# Mutating a nanobody against an ABM domain-containing protein

The target is an ABM domain-containing protein from a Dehalococcoidia bacterium: MPTTLWRLKVAADKQAEFERLTSQLVRDVAENEPESIFEYRRGVEDPLTYVLFLSFDDEQAFQRYSTADYHTGASGQIMECLAEAPVPDELERF

The starting binder is a nanobody: QVQLQESGGGLVQPGGSLRLSCAASGTTYKILLLGWYRQAPGKERELVASITRNGLINYAESVEGRFTISRDNVKNTLYLQMNSLKPEDTAMYYCRDIIFGSWGQGTQVTVSS

Predicted structure:
């Protein structure tokens, strides 16, 4: 069950665009991978800090998501909204 | 399916320098996030540095100021300049396509007198 927590820092002048792009990506993931968990949260103390929690049923589901046009089309644009390189933490179910 | 091949590892004295390279091939997509990880014996693999295609960078605290990550998007190559090396930098160093999860085979860096 591939599971990752991403930490993201967004450029102040790109926050609205980041939220637009990530909201669309969440809808696309829900449509294409309905068994997944794919959720963003914004920091309360620092609203330019975000986390993404993503979890897929198996490696095949993760590979479908990873290579899908809706993800690859959005991920470059989302990356351009960031102020820092995003930071992953790999997680496992207990 | 991307293939990643590291090179440039070796044996150096404390205070020395090494430059690691990672050639990426076999892909038709643009690699958005590349990174260097390392694993010392008996330890977990850790992120050392990462760089986005548009040049945003992260460093582990233990290497900041000593290591410099860079990439050449034309050659599809990732680099790590390692200066002021310490014995605790001894590890197998791995290149990774962090978004897709692909790993290279690693190159050994050993810092010893």
């Amino acid at each position: 069950m591939p599971t990752t927590l991403w930490r993201l820092k967004v450029a102040a002048d790109k926050q609205a665009e980041f939220e637009r792009l990530t909201s669309q990506l969440v809808r696309d993931v829900a449509e294409n991978e309905p068994e997944s968990i794919f959720e963003y949260r914004r920091g309360v103390e620092d609203p330019l800090t975000y986390v993404l929690f993503l979890s897929f049923d198996d490696e095949q589901a993760f590979q479908r998501y990873s290579t899908a046009d809706y993800h690859t089309g959005a991920s470059g644009q989302i990356m351009e909204c960031l102020a820092e390189a995003p930071v992953p933490d790999e997680l496992e179910r207990f | 399916q991307v293939q990643l091949q590291e090179s440039g590892g070796g044996l150096v004295q404390p205070g020395g320098s090494l430059r690691l390279s990672c050639a990426a091939s076999g892909t038709t997509y643009k690699i958005l996030l590349l990174g260097w990880y390392r694993q010392a014996p008996g330890k977990e693999r850790e992120l050392v540095a990462s760089i986005t295609r548009n040049g945003l960078i992260n460093y582990a605290e233990s290497v900041e100021g000593r290591f410099t990550i860079s990439r050449d998007n034309v050659k599809n190559t990732l680099y790590l300049q390692m200066n002021s090396l310490k014995p605790e930098d001894t590890a197998m160093y791995y290149c990774r396509d962090i978004i897709f999860g692909s790993w290279g085979q690693g190159t050994q860096v050993t810092v010893s007198s």

The nanobody's three loops, CDR1 to CDR3, meet a site built from helices, strands (Trp6, Pro88, Glu90) and a loop running from Leu82 to Pro86. Numbering is sequential along each chain, not by an antibody scheme.

All structures and binding outcomes here are computed, not measured. Each candidate is made from the baseline, the best design so far. Mutated residues always belong to the binder.

## Leu33 to Phe

Leu33 in CDR1 rests on the target's Trp6 and Pro86. Is Phe predicted to bind better, worse or the same?

Far worse. The binder shifts, Phe33 meets the target's Pro2 and Thr4 instead, and the binder's Phe100 loses its helix contacts. The ring is probably too bulky here.

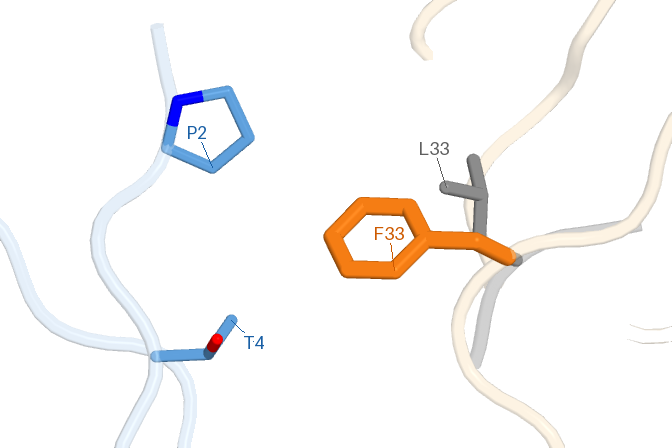
Leu33 to Phe by target Pro2 and Thr4, the old binder overlaid on the new pose, with the old side chain gray, the new orange and target residues blue. Each close-up shows one of several predicted models, with close polar atoms joined by dashes; a bond that most other predictions lack is treated as absent in the text.

## Ile57 to Ala

Ile57 in CDR2 only grazes the target's Ala85. Does Ala impair predicted binding?

Yes. Ala57 still grazes Ala85, but the binder's Leu56 and Asn58 lose hold of it, and Asn58 moves to the target's Val87. Ile57 may help position its neighbors.

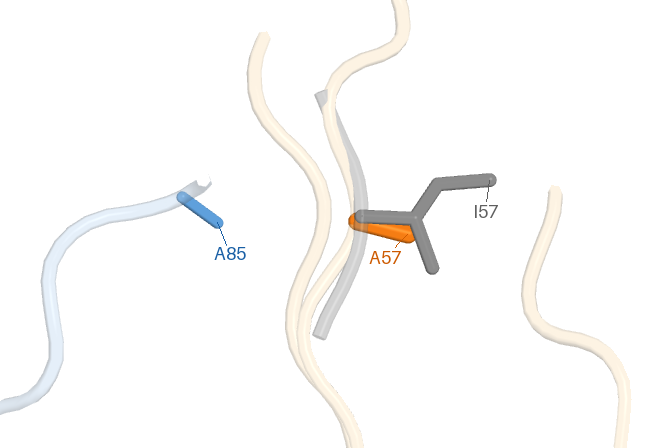
Ile57 to Ala beside target Ala85.

## Leu56 to Ile

Leu56 in CDR2 lies along the target loop from Leu82 to Ala85. Is Ile a good idea or a bad one?

A bad one: predicted binding drops steeply, and no reliable pose emerges. Ile branches closer to the backbone than Leu, which may spoil the fit.

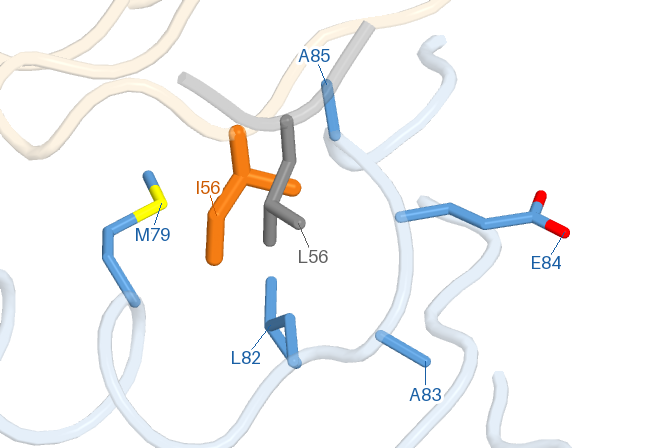
Leu56 to Ile with target Met79 and Leu82 to Ala85.

## Leu56 to Lys

After that same loop-hugging Leu56 becomes Lys, how well is the binder expected to bind?

About as well as before, so Leu stays. Lys56 keeps only the target's Ala83 and Glu84, while the binder's Asn54 gains Glu80. Its flexible, unbranched chain can probably follow the loop much as Leu does.

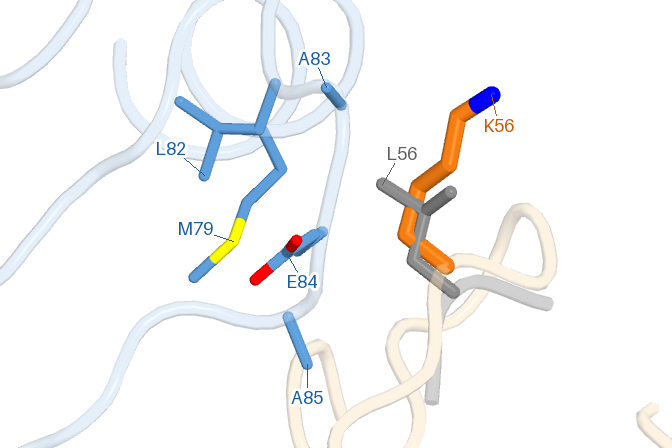
Leu56 to Lys with target Met79 and Leu82 to Ala85.

## Asn54 to Trp

Asn54 in CDR2 brushes the target's Glu80. How would Trp change predicted engagement?

It weakens it greatly, leaving the binder's placement uncertain. The large ring may crowd the helix or distort CDR2.

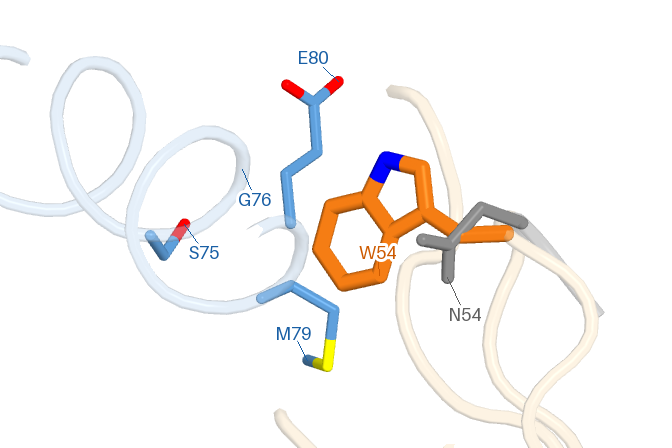
Asn54 to Trp, overlaid on the earlier pose, with target Ser75, Gly76, Met79 and Glu80.

## Arg96 to Asp

Arg96 in CDR3 forms a salt bridge with the target's Glu90. Where does Asp stand against the baseline in predicted binding?

Far behind, with no dependable pose. The likely cause is that an attractive charge pair becomes a repulsive one.

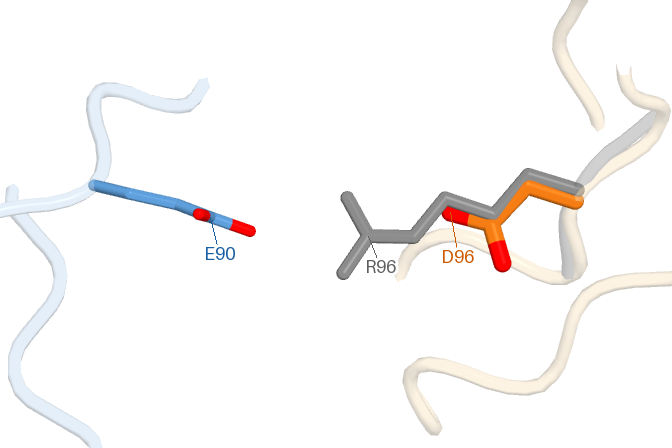
Arg96 to Asp with target Glu90.

## Phe100 to Ile

Phe100 in CDR3 leans on the target's helical Ser66 and Thr67. Is Ile predicted to be better, worse or the same?

Better, and it becomes the baseline. Ile100 keeps Ser66, and its backbone hydrogen-bonds to the target's Gln63, although the binder's Asn58 loses its hydrogen bond to Ala85. Removing the ring may let the backbone approach the helix.

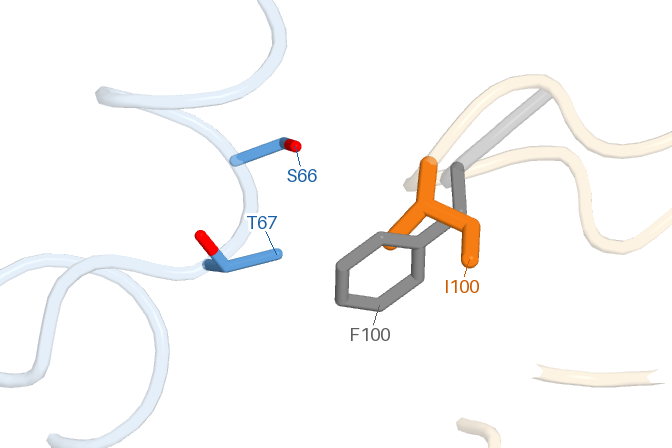
Phe100 to Ile with target Ser66 and Thr67.

## Ile100 to Ser

Ile100 now touches the target's Ser66 and bonds to Gln63. Does Ser impair predicted binding?

No, it is essentially intact, and Ile stays. Ser100 loses the Ser66 contact but keeps the backbone bond, suggesting that the backbone matters more here than hydrophobic packing.

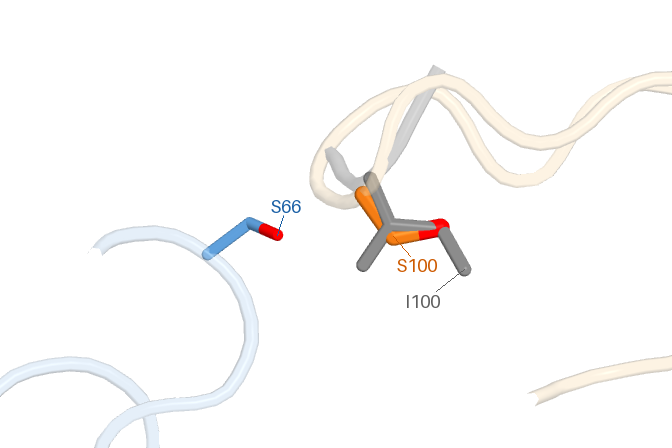
Ile100 to Ser with target Ser66.

## Leu32 to Trp

Leu32 in CDR1 sits against the target's helical Ser75 and Gly76. Is Trp a good idea or a bad one?

A good one: predicted affinity rises, and Trp32 joins the baseline. It spans the target's Gly76, Met79 and Glu80, and the binder's Ile99 replaces Thr52 against Met79. Glycine leaves room on a helix, which the ring may exploit.

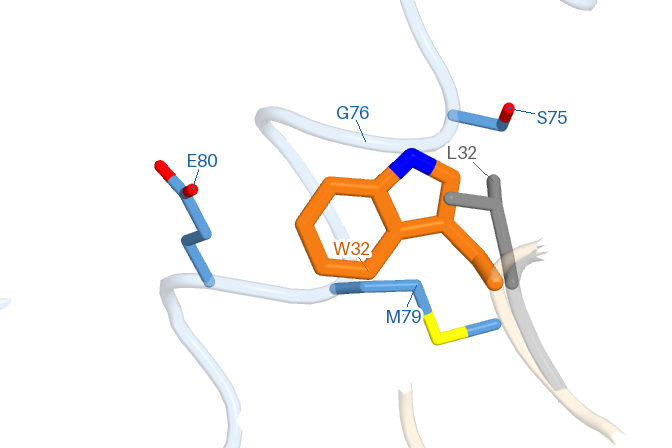
Leu32 to Trp with target Ser75, Gly76, Met79 and Glu80.

## Leu56 to Pro and Arg96 to Gln

Leu56 lines the target's loop, and Arg96 pairs with its Glu90. After both mutations, how well is the binder expected to bind?

Much less well. Pro56 reaches only Ala83 and Glu84, and neutral Gln96 makes no lasting contact. Losing the salt bridge is a plausible cause, but rigid proline could contribute too.

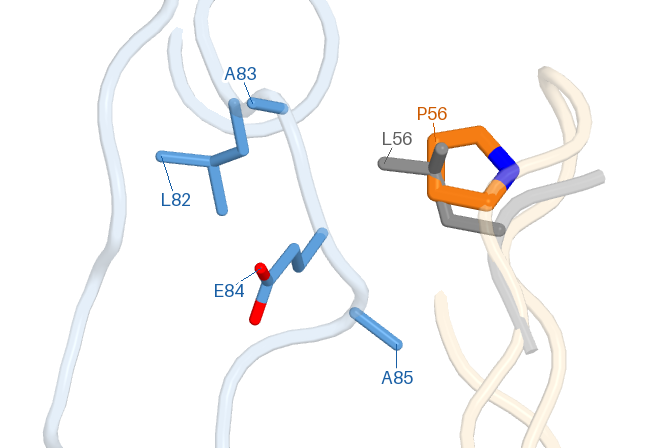
Leu56 to Pro with target Leu82 to Ala85.

## Thr52 to Met and Asn58 to Met

In CDR2, Thr52 rests on the target's Ala85 and Asn58 skims it. How would two methionines change predicted engagement?

They weaken it. Met52 reaches the target's Met79, Ala85 and Pro86, Met58 still only skims Ala85, and the binder's Leu56 loses Leu82. The added bulk may displace Leu56, though neither mutation can be singled out.

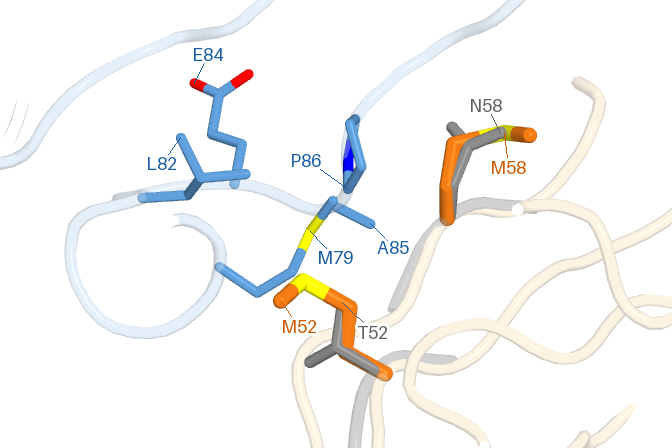
Thr52 to Met and Asn58 to Met with target Met79, Leu82 and Glu84 to Pro86.

## Leu56 to Gly and Arg96 to Tyr

Again Leu56 starts on the target's loop and Arg96 on its Glu90. Where does this candidate stand in predicted binding?

Far behind the baseline, without a trustworthy pose. Gly has no side chain to pack and Tyr no positive charge, so either or both could be responsible.

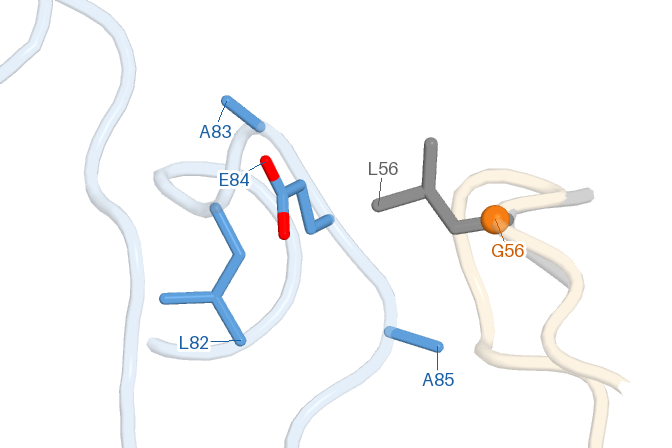
Leu56 to Gly, overlaid on the earlier pose, with target Leu82 to Ala85.

## Trp32 to Glu

Trp32 covers the target's Gly76, Met79 and Glu80. Is Glu predicted to be better, worse or the same?

About the same, so Trp stays. Glu32 touches Ser75, Gly76 and Met79. An aromatic ring therefore seems unnecessary for the earlier gain.

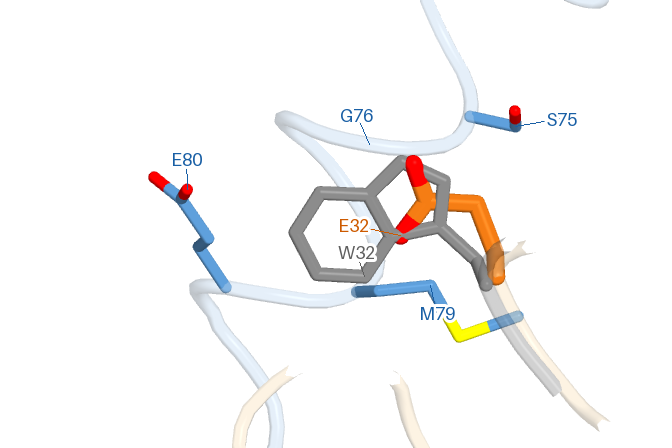
Trp32 to Glu with target Ser75, Gly76, Met79 and Glu80.

## Tyr29 to Lys

Tyr29 in CDR1 has no consistent contact with the target. Does Lys impair predicted binding?

Yes. Lys29 forms a salt bridge with the target's Asp69, while the binder's Trp32 slides from Met79 and Glu80 toward Ser75. The new bridge, or the loss of Tyr, may shift CDR1 unfavorably.

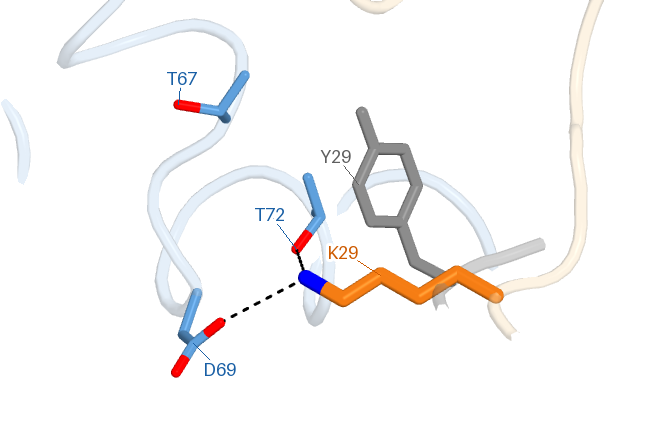
Tyr29 to Lys with target Thr67, Asp69 and Thr72.

## Asn54 to Asp and Ile98 to Asn

Asn54 brushes the target's Met79 and Glu80, and Ile98 in CDR3 rests on its Trp6. Is this pair a good idea or a bad one?

A bad one: predicted binding falls sharply, and no convincing pose is found. Asp54 may repel Glu80, and polar Asn98 may suit Trp6 poorly, but their effects cannot be separated.

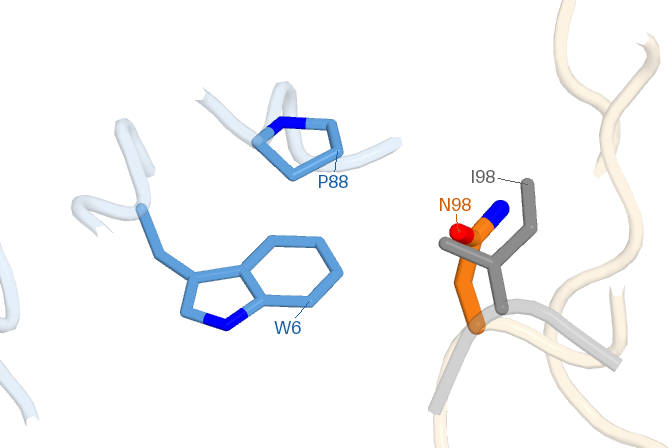
Ile98 to Asn with target Trp6 and Pro88.

## Asn58 to Leu and Ile98 to Phe

Asn58 just reaches the target's Ala85, and Ile98 lies on its Trp6. After both mutations, how well is the binder expected to bind?

Better than before, and both enter the baseline. Leu58 meets the target's Val87, Phe98 stays on Trp6, and the binder's framework Leu47 gains Pro88. The binder's Ile99 leaves Trp6 and Met79 for Ser75, and its Ile100 backbone bonds to Ser66. Fuller hydrophobic coverage of the strands probably helps, though neither mutation is tested alone.

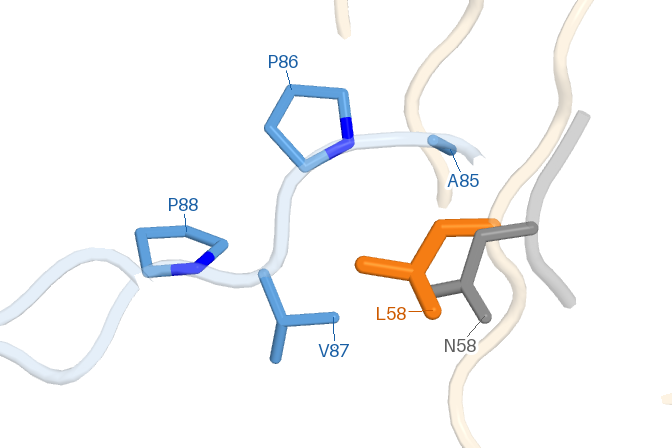
Asn58 to Leu with target Ala85 to Pro88.

## Trp32 to Glu, alongside Leu58 and Phe98

In this baseline, Trp32 still spans the target's Gly76, Met79 and Glu80. How would Glu change predicted engagement now?

It leaves it about unchanged, and Trp stays. Glu32 touches only Gly76, while the binder's Tyr29 gains the target's Thr72. The contacts do not explain why both Glu and Trp appear to suit this position better than Leu.

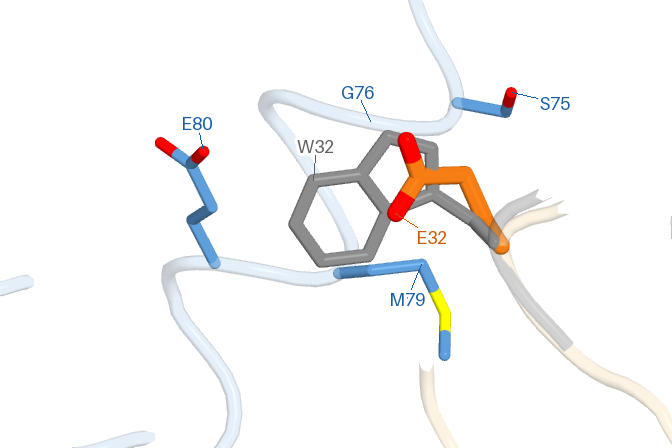
Trp32 to Glu with target Ser75, Gly76, Met79 and Glu80.

## What the target wants from a binder

The best design carries Trp32, Leu58, Phe98 and Ile100. It has a confidently modelled interface and is predicted to bind far better than the start: QVQLQESGGGLVQPGGSLRLSCAASGTTYKIWLLGWYRQAPGKERELVASITRNGLILYAESVEGRFTISRDNVKNTLYLQMNSLKPEDTAMYYCRDFIIGSWGQGTQVTVSS

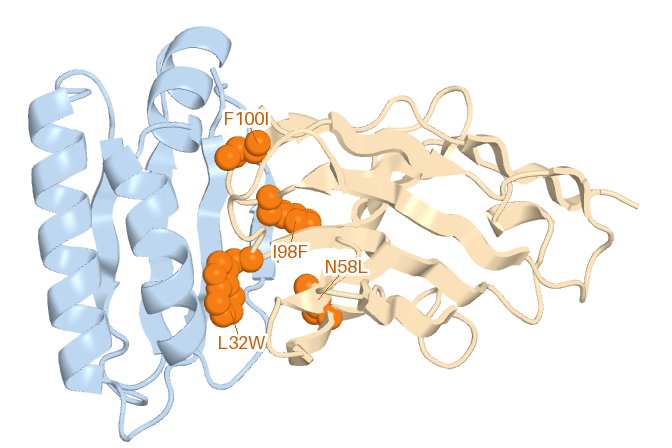
The final complex, target pale blue and binder pale orange, with side chains that differ from the start as orange spheres.

The predictions favor Arg96 opposite the target's Glu90, with hydrophobic side chains nearby: Leu33 on Trp6 and Pro86, and Leu58 and Phe98, as a pair, on Val87 and Trp6. Along the target's loop they favor Leu56 or a flexible Lys, supported by Ile57. Against the helices, binder position 32 accepts Trp or Glu, and position 100 prefers Ile or Ser to Phe, probably to allow a backbone hydrogen bond.

They disfavor large rings at binder positions 33 and 54, Ile at 56, Ala at 57, Lys at 29 and an acid at 96. The Met52 and Met58 pair and the Asp54 and Asn98 pair also fare poorly in the predictions. A new contact, even a salt bridge, may not pay when it unsettles its neighbors.